# Substitutions in a nanobody designed against HPr

The target is the phosphocarrier protein HPr from a Deltaproteobacteria bacterium.

Target sequence: MIVEETFEIVNEKGMHARAAGKVVALAKQFESEIYLIKDGNAVDAKSILEMMTLAAAKGSKVTVRAEGRDAQTAVAAIGAVIEDKFGEEA

Starting nanobody, numbered sequentially along its chain: EVQLVESGGGLVQTGDSLRLSCAASGSIFSNRTMAWFRQAPGKQRELVARVNSGSVAYYADFAKVRFTISRDTAKQTVYLQMSSLRPEDTAVYYCAVVADARVYWGQGTQVTVSS

Backbone model:
């Protein structure tokens, strides 16, 4: 099963190192292969090294794509972290 | 710690309405997206709806017309109003929130829709 949804980065600092770390830790809980895609560049959501290269600032559109048995849960969960500003207040 | 308790499930007939509730505990409720998922026997768990801290909702296609998600921050509760229920809506319905790099699930509430 392949599930894909696009989210907007809404926190002031964007997808910086700490935010990326939260996504990686969450993504590793899922069986599905998971990628974040920005401007045609796809990174493995389970690789902190790849995630650090994404450089998604506030206002950026990022597509979360998952492939596997838990793909719907994976996309929804990662999207929630993005919409919840990676736990940041602003 | 995060605790989620679903309620409101039961046995109903085709065409009935049902309101599910999810009471959340802990300090994270007001600033987190809350979601409803469902799982029918032998199927994968699927998103029904989610609502962010600003009360903006997203619905799966099958839910857009018949279901409404809402939240009451004062009561730390999220709701799923289900209308025009069909036998294919039969499932365990789970409340969920993402915190601490993990998904927290309630125990689920059974909804059974008979013909």
């Amino acid at each position: 099963m392949i599930v894909e949804e696009t989210f907007e980065i809404v926190n002031e600092k964007g997808m910086h190192a700490r935010a990326a770390g939260k996504v990686v830790a969450l993504a590793k809980q899922f069986e599905s292969e998971i990628y974040l895609i920005k401007d045609g560049n796809a990174v493995d959501a389970k690789s902190i090294l790849e995630m650090m290269t994404l450089a998604a600032a506030k206002g950026s559109k990022v597509t979360v794509r998952a492939e596997g048995r838990d793909a719907q849960t994976a996309v929804a969960a990662i999207g929630a972290v993005i919409e919840d500003k990676f736990g940041e207040e602003a | 710690e995060v605790q989620l308790v679903e309620s409101g499930g039961g046995l109903v007939q085709t065409g009935d309405s049902l309101r599910l509730s999810c009471a959340a505990s802990g300090s994270i409720f007001s600033n987190r997206t809350m979601a409803w998922f469902r799982q029918a026997p032998g199927k994968q768990r699927e998103l029904v709806a989610r609502v962010n801290s600003g009360s903006v909702a997203y619905y799966a296609d099958f839910a857009k017309v018949r279901f409404t998600i809402s939240r009451d921050t004062a009561k730390q509760t999220v709701y799923l109003q289900m209308s025009s229920l069909r036998p294919e809506d039969t499932a365990v319905y789970y409340c969920a929130v993402v915190a601490d790099a993990r998904v927290y699930w309630g125990q689920g509430t059974q909804v059974t829709v008979s013909s």

All structures and effects on binding described here come from computational prediction, not from laboratory measurement.

## T33V

The binder's Thr33, in CDR1, packs against target Ala80 and hydrogen-bonds to target Asp84 through both its side chain and its backbone. With valine here, the modelled interface deteriorates sharply, and the parent sequence is kept. The mutant cannot be placed reliably on the target. Valine has nearly the shape of threonine but lacks the hydroxyl, which suggests that the polar contact matters.

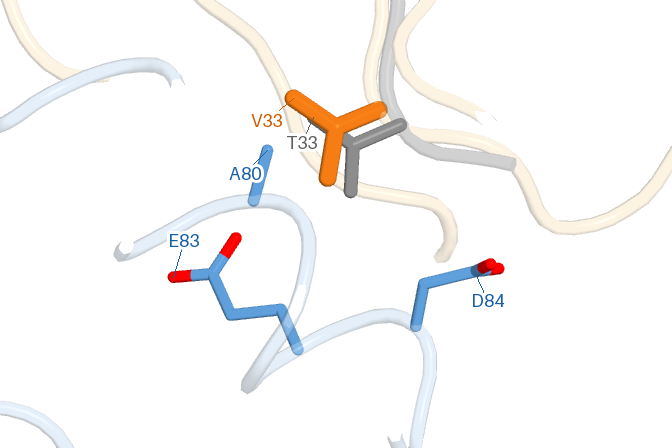
T33V beside target Ala80, Glu83 and Asp84, with the old side chain gray, the new one orange and target residues blue. In every panel, a dashed line is a polar contact in that particular model; the text follows the consensus of the predictions, so the two can differ.

## N31G/N52T/V103I

In the binder, Asn31 of CDR1 grazes target Asp84, Asn52 of CDR2 grazes target Glu83, and Val103 of CDR3 rests on target Phe30. Predicted binding is essentially unchanged, so none of these substitutions is kept. Each new residue makes much the same contact as the old. Elsewhere, binder Ala101 trades target Ala25 for Lys22 and a backbone hydrogen bond to Gln29, while binder Arg32 stops packing on target Asp84. Gains and losses may cancel.

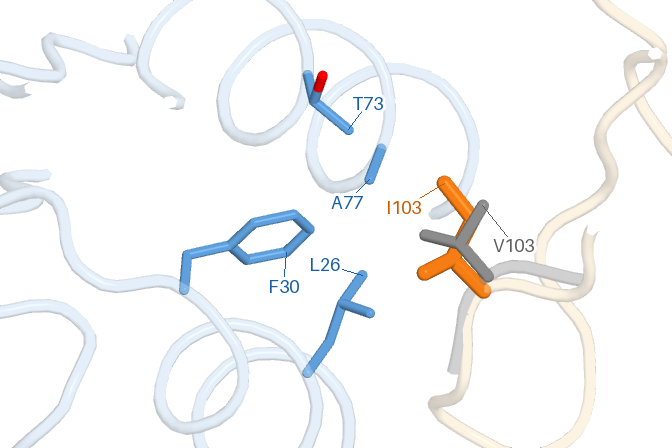
V103I with target Leu26, Phe30, Thr73 and Ala77.

## R50T

Arg50, in the binder's CDR2, forms salt bridges with target Glu5 and Glu83. The threonine mutant is expected to be a much weaker binder and is discarded. No dependable binding mode emerges, probably because a short, neutral side chain can neither reach these carboxylates nor balance their charge.

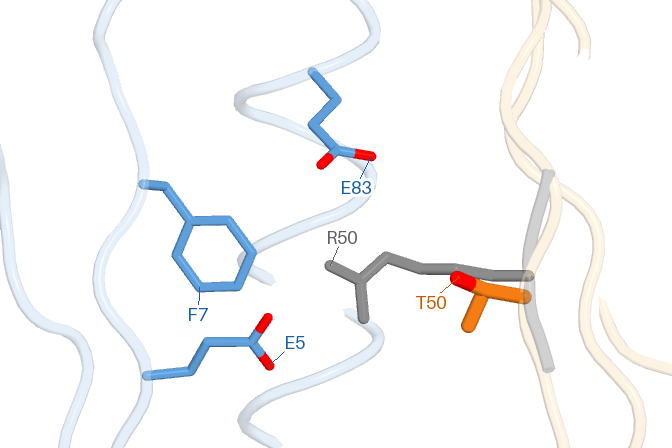
R50T with target Glu5, Phe7 and Glu83.

## T33A

Alanine replaces binder Thr33, which lies against target Ala80 and hydrogen-bonds to Asp84. The mutant is predicted to bind far worse, and the parent sequence stands. Its position on the target is uncertain. Alanine and valine differ in size but both lack a hydroxyl, strengthening the inference that this group helps anchor CDR1.

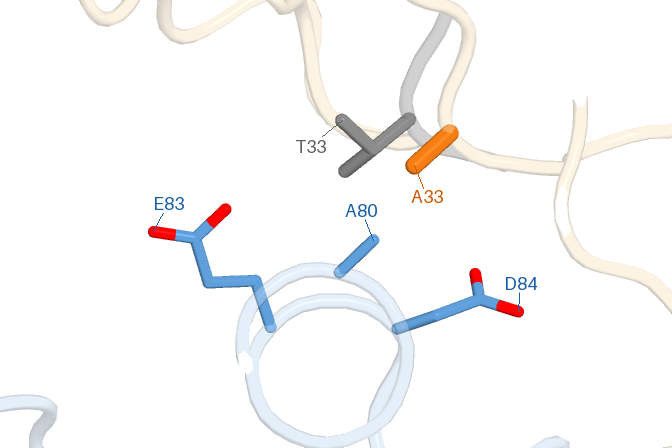
T33A with target Ala80, Glu83 and Asp84.

## R32Y

The binder's Arg32, in CDR1, packs against target Asp84. With tyrosine, the modelled interface deteriorates, and the substitution is dropped. The ring only brushes Asp84. Binder Ser53 gains hydrogen bonding to that aspartate and binder Asn31 to the backbone of target Glu88, but in CDR3, Val98 loses target Leu26 and Ala101 loses target Ala25. The new polar contacts apparently do not make up for the lost packing and positive charge.

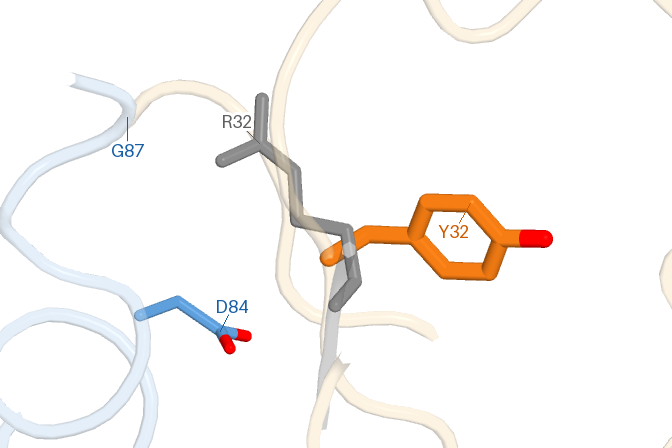
R32Y with target Asp84 and Gly87.

## R32N/V98I/A101V

Binder Arg32 lies on target Asp84, while in CDR3, Val98 packs against target Leu26, Ala77 and Val81, and Ala101 against target Ala25. This mutant is expected to be a weaker binder and is not carried forward.

Asn32 makes no lasting target contact. Ile98 keeps Ala77 but exchanges Leu26 and Val81 for Ala80, and Val101 stays on Ala25. Binder Asp100 gains a salt bridge with target Lys22. The changes at 32 and 98 are plausible costs, though their effects cannot be separated.

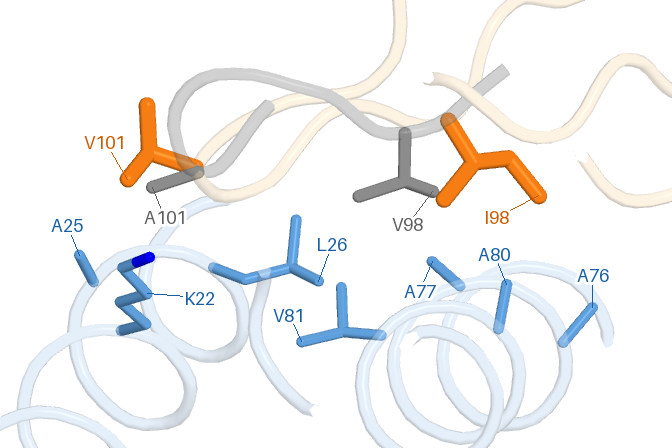
V98I and A101V with target Lys22, Ala25, Leu26, Ala76, Ala77, Ala80 and Val81.

## M34V

Met34, in the binder's CDR1, has no persistent contact with the target. The valine mutant is predicted to bind better and becomes the parent sequence. Val34 does not engage the target either, but binder Arg50 now packs on target Phe7. Position 34 usually points into the nanobody core, so the substitution may work indirectly by adjusting the neighboring loops.

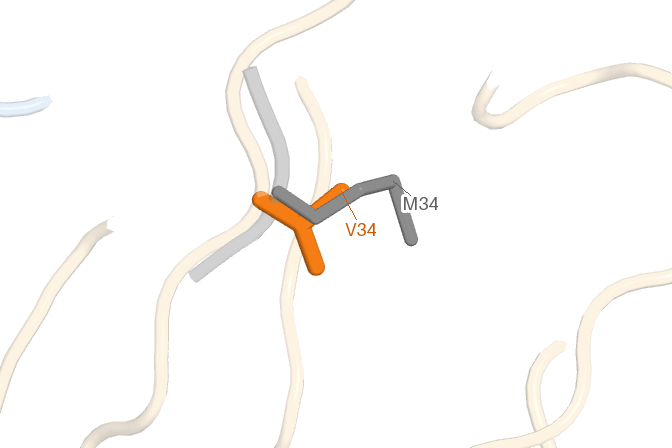
M34V, with no target residue close enough to be drawn.

## R32P

In the new parent sequence, binder Arg32 touches target Asp84 only lightly. Proline here makes the modelled interface deteriorate severely and is rejected. No reliable complex is predicted. Besides removing a charge, proline restricts the backbone, which could disturb the neighboring Thr33 of the binder.

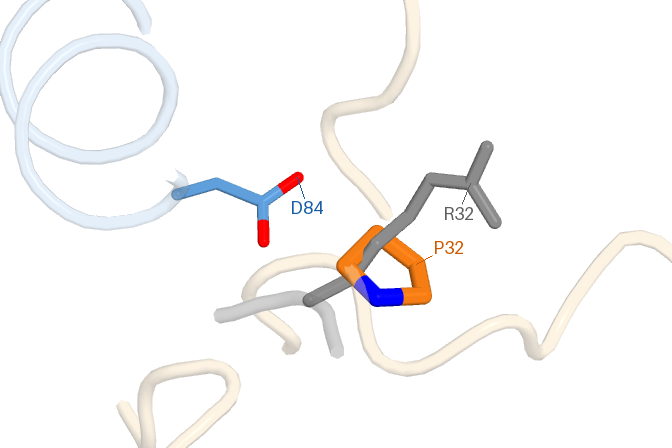
R32P with target Asp84.

## A101Y

Binder Ala101 packs on target Ala25, and its backbone hydrogen-bonds to target Gln29. The tyrosine mutant is predicted to bind worse, leaving the parent sequence in place. Tyr101 packs on target Lys22 and Ala25, but the hydrogen bond disappears, as does the contact of binder Arg50 with target Phe7. A large ring against this helix may nudge the whole nanobody out of position.

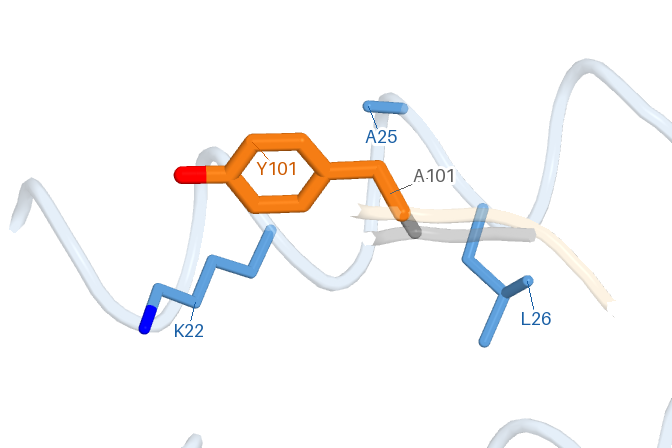
A101Y with target Lys22, Ala25 and Leu26.

## R102I

Arg102, in the binder's CDR3, makes only glancing contact with target Leu26 and Gln29. Isoleucine is expected to give a weaker binder and is not retained. It still brushes Gln29 but no longer Leu26. So small a change in contacts does not readily explain the result.

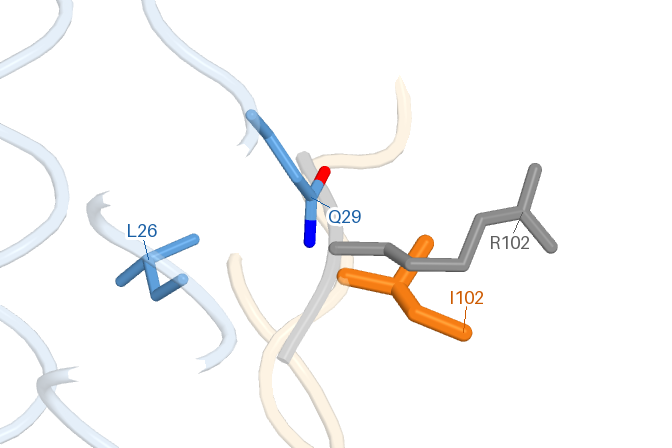
R102I with target Leu26 and Gln29.

## N31L/V98F/A101W

Binder Asn31 skims target Asp84, Val98 packs on target Leu26 and Ala77, and Ala101 meets target Ala25 and, through its backbone, Gln29. With these larger hydrophobic residues, the modelled interface deteriorates, and the parent sequence is kept.

Leu31 remains peripheral. Phe98 leaves Leu26 to lie on target Ala76, Ala77 and Ala80. Trp101 keeps the Gln29 hydrogen bond but moves from Ala25 to target Lys22, and binder Arg50 again loses target Phe7. The rings may be too bulky for this surface, though no single substitution can be blamed.

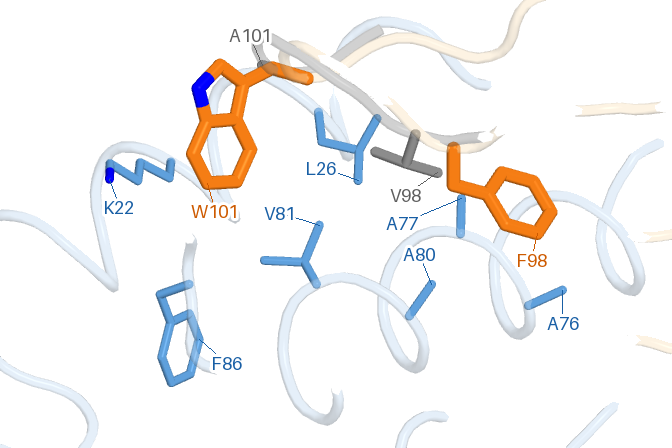
A101W and V98F with target Lys22, Leu26, Ala76, Ala77, Ala80, Val81 and Phe86.

## N52T

The binder's Asn52 sits at the edge of contact with target Glu83. With threonine, the modelled interface improves, and this mutant becomes the parent sequence. Thr52 packs against Glu83, and binder Thr33 gains a hydrogen bond to the same glutamate, although binder Tyr58 loses target Glu5.

The compact, branched side chain may help seat Glu83 against the binder. N52T brought no net gain alongside N31G and V103I in the Met34 background, so its benefit seems to depend on context.

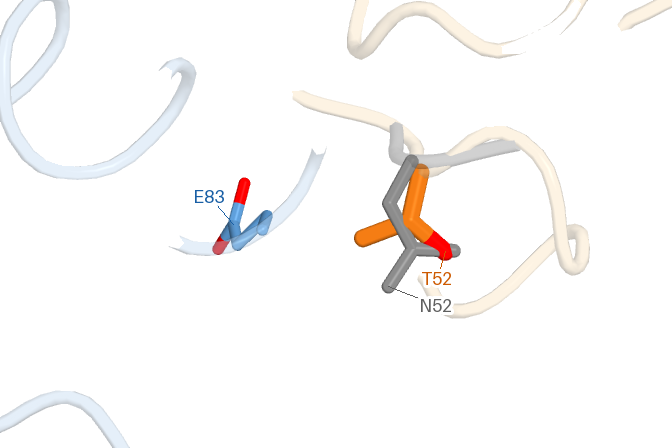
N52T with target Glu83.

## N31G

Binder Asn31 has only a marginal contact with target Asp84. The glycine mutant is predicted to bind about as well as the parent sequence, which is retained. Gly31 makes the same faint contact, suggesting that the asparagine side chain contributes little.

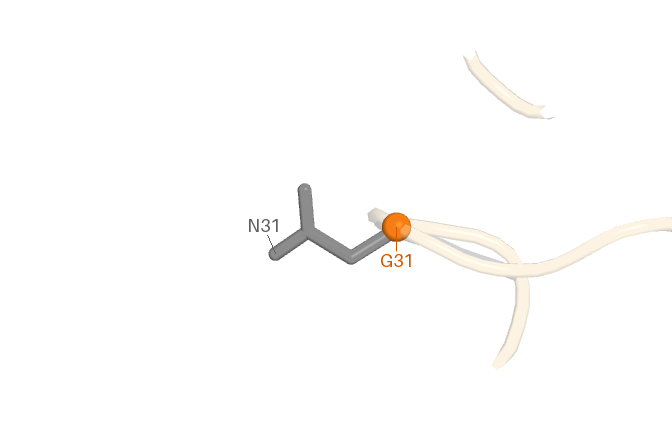
N31G, with no target residue near enough to be shown.

## A101G

In the current parent sequence, binder Ala101 packs on target Ala25 and Leu26. Glycine leaves the modelled interface about as good as before and is not adopted. Gly101 gives up that packing but forms a backbone hydrogen bond to target Gln29, while binder Val98 loses Leu26 and binder Val103 loses target Phe30. The hydrogen bond, which needs no side chain, may offset these losses.

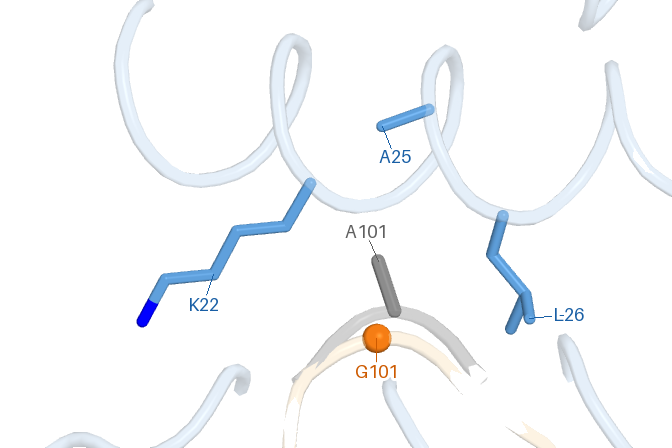
A101G with target Lys22, Ala25 and Leu26.

## V98S

Binder Val98 rests on a hydrophobic patch formed by target Leu26 and Ala77. The serine mutant is expected to be a far weaker binder and is set aside. It has no well-defined placement on the target. Serine would probably cover the patch poorly and leave a hydroxyl in nonpolar surroundings.

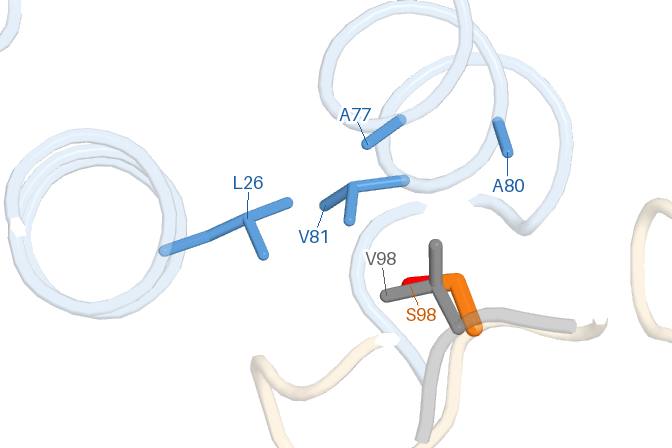
V98S laid onto the parent's pose, with target Leu26, Ala77, Ala80 and Val81.

## N31S/T33I/T52V

Binder Asn31 grazes target Asp84, Thr33 packs on target Ala80 and hydrogen-bonds to Glu83 and Asp84, and Thr52 packs on Glu83. The modelled interface deteriorates drastically, so the parent sequence stays. No trustworthy complex is available to inspect. Loss of the Thr33 hydroxyl could be enough, given T33V and T33A, but the other substitutions may contribute.

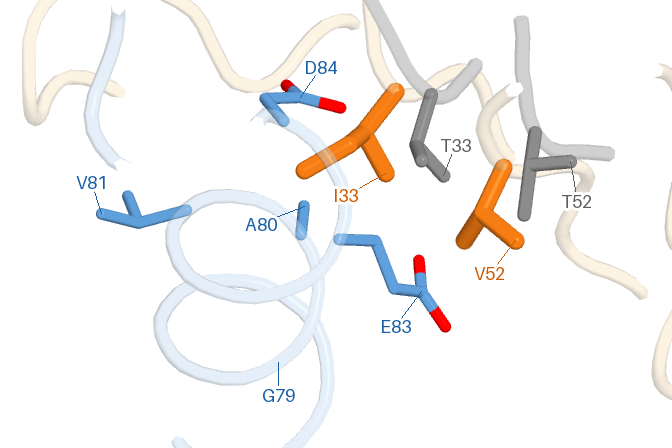
T33I and T52V laid onto the parent's pose, with target Gly79, Ala80, Val81, Glu83 and Asp84.

## R32W/T52A/V103A

The binder's Arg32, Thr52 and Val103 pack on target Asp84, Glu83 and Phe30, respectively. This mutant is predicted to bind much worse and is discarded. The prediction does not settle on a credible arrangement. Tryptophan removes a positive charge near an acidic residue, and the alanines offer less surface for packing. Any of these changes could be responsible.

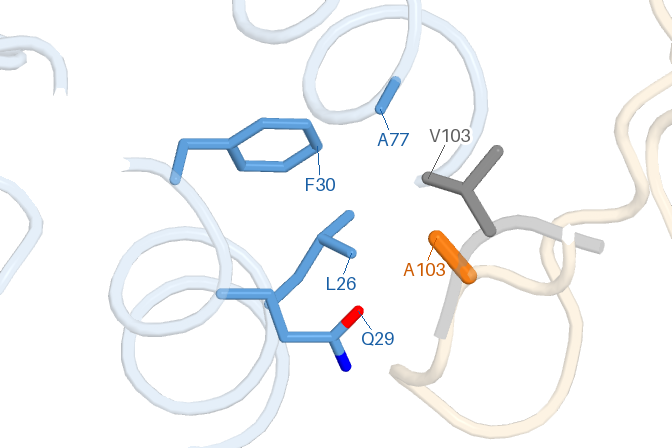
V103A with target Leu26, Gln29, Phe30 and Ala77.

## R32Y/R50D/R102S

Binder Arg32 lies against target Asp84, Arg50 bridges target Glu5 and Glu83 while packing on Phe7, and Arg102 brushes target Leu26. A far weaker binder is expected, and the parent sequence is unchanged. The mutant cannot be docked with confidence. Asp50 would face the glutamates with a like charge, a likely source of repulsion, although the other arginines are lost at the same time.

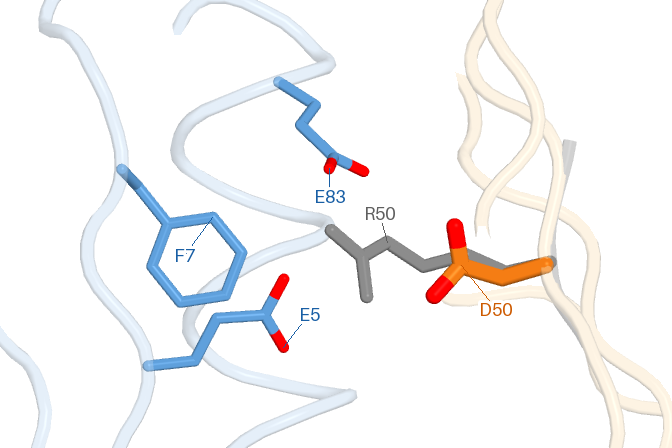
R50D laid onto the parent's pose, with target Glu5, Phe7 and Glu83.

## A99V/A101V/V103L

In the binder's CDR3, Ala99 has no stable target contact, Ala101 packs on target Ala25 and Leu26, and Val103 packs on target Phe30. The mutant is predicted to bind better and becomes the parent sequence.

Val99 still makes no steady contact. Val101 packs on target Lys22 and Ala25 and forms the backbone hydrogen bond to Gln29, while Leu103 stays on Phe30. Modestly larger aliphatic residues may fit this surface more snugly. The credit belongs to the set, especially since A101V also appeared in a mutant predicted to bind worse.

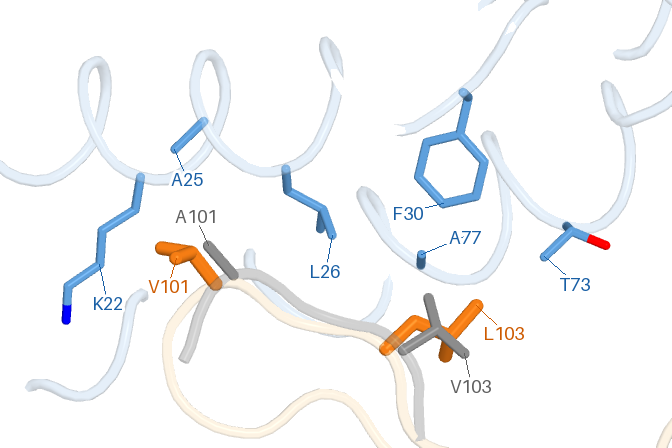
A101V and V103L with target Lys22, Ala25, Leu26, Phe30, Thr73 and Ala77.

## The best design and what HPr wants from a binder

The best design carries M34V/N52T/A99V/A101V/V103L. Its interface is modelled with confidence, and it is predicted to bind far better than the starting nanobody.

Final sequence: EVQLVESGGGLVQTGDSLRLSCAASGSIFSNRTVAWFRQAPGKQRELVARVTSGSVAYYADFAKVRFTISRDTAKQTVYLQMSSLRPEDTAVYYCAVVVDVRLYWGQGTQVTVSS

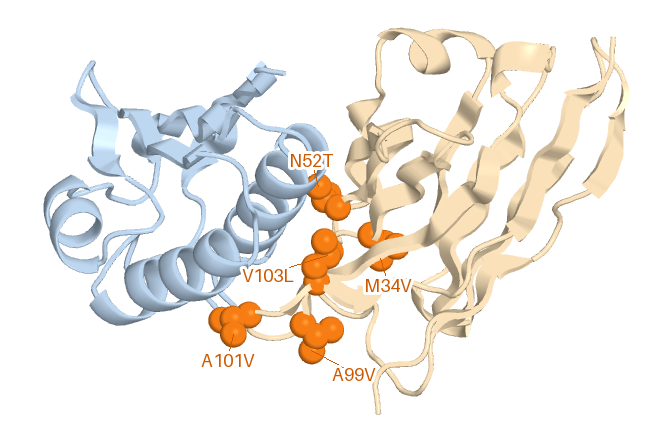
The final complex, with the target pale blue, the binder pale orange and side chains that differ from the start as orange spheres.

At the target's acidic patch, the predictions favor a precise set of polar partners. Binder position 33 needs threonine, apparently for its hydrogen bonding to target Asp84 and Glu83. Position 50 needs the reach and charge of arginine to bridge target Glu5 and Glu83. Threonine at binder 52 adds packing on Glu83, and arginine is preferred at 32, beside Asp84.

On the target's hydrophobic surface, the predictions favor aliphatic side chains of moderate size: binder Val98 on target Leu26, Ala77 and Val81, binder Val101 on target Lys22 and Ala25, and binder Leu103 on target Phe30. Valine at binder 34 seems to help indirectly, while position 31 tolerates glycine. The framework also contributes, with binder Phe37 and Trp105 on target Thr73, and Gln44 and Leu47 hydrogen-bonding to target Arg69 and Gln72, though these binder positions were never varied.

The predictions argue against removing the hydroxyl at binder 33, losing the positive charge at 50, placing proline or tyrosine at 32, serine at 98 or isoleucine at 102. Aromatic rings at 101, and larger residues at 98, also look unfavorable, although the latter were tried only in combination.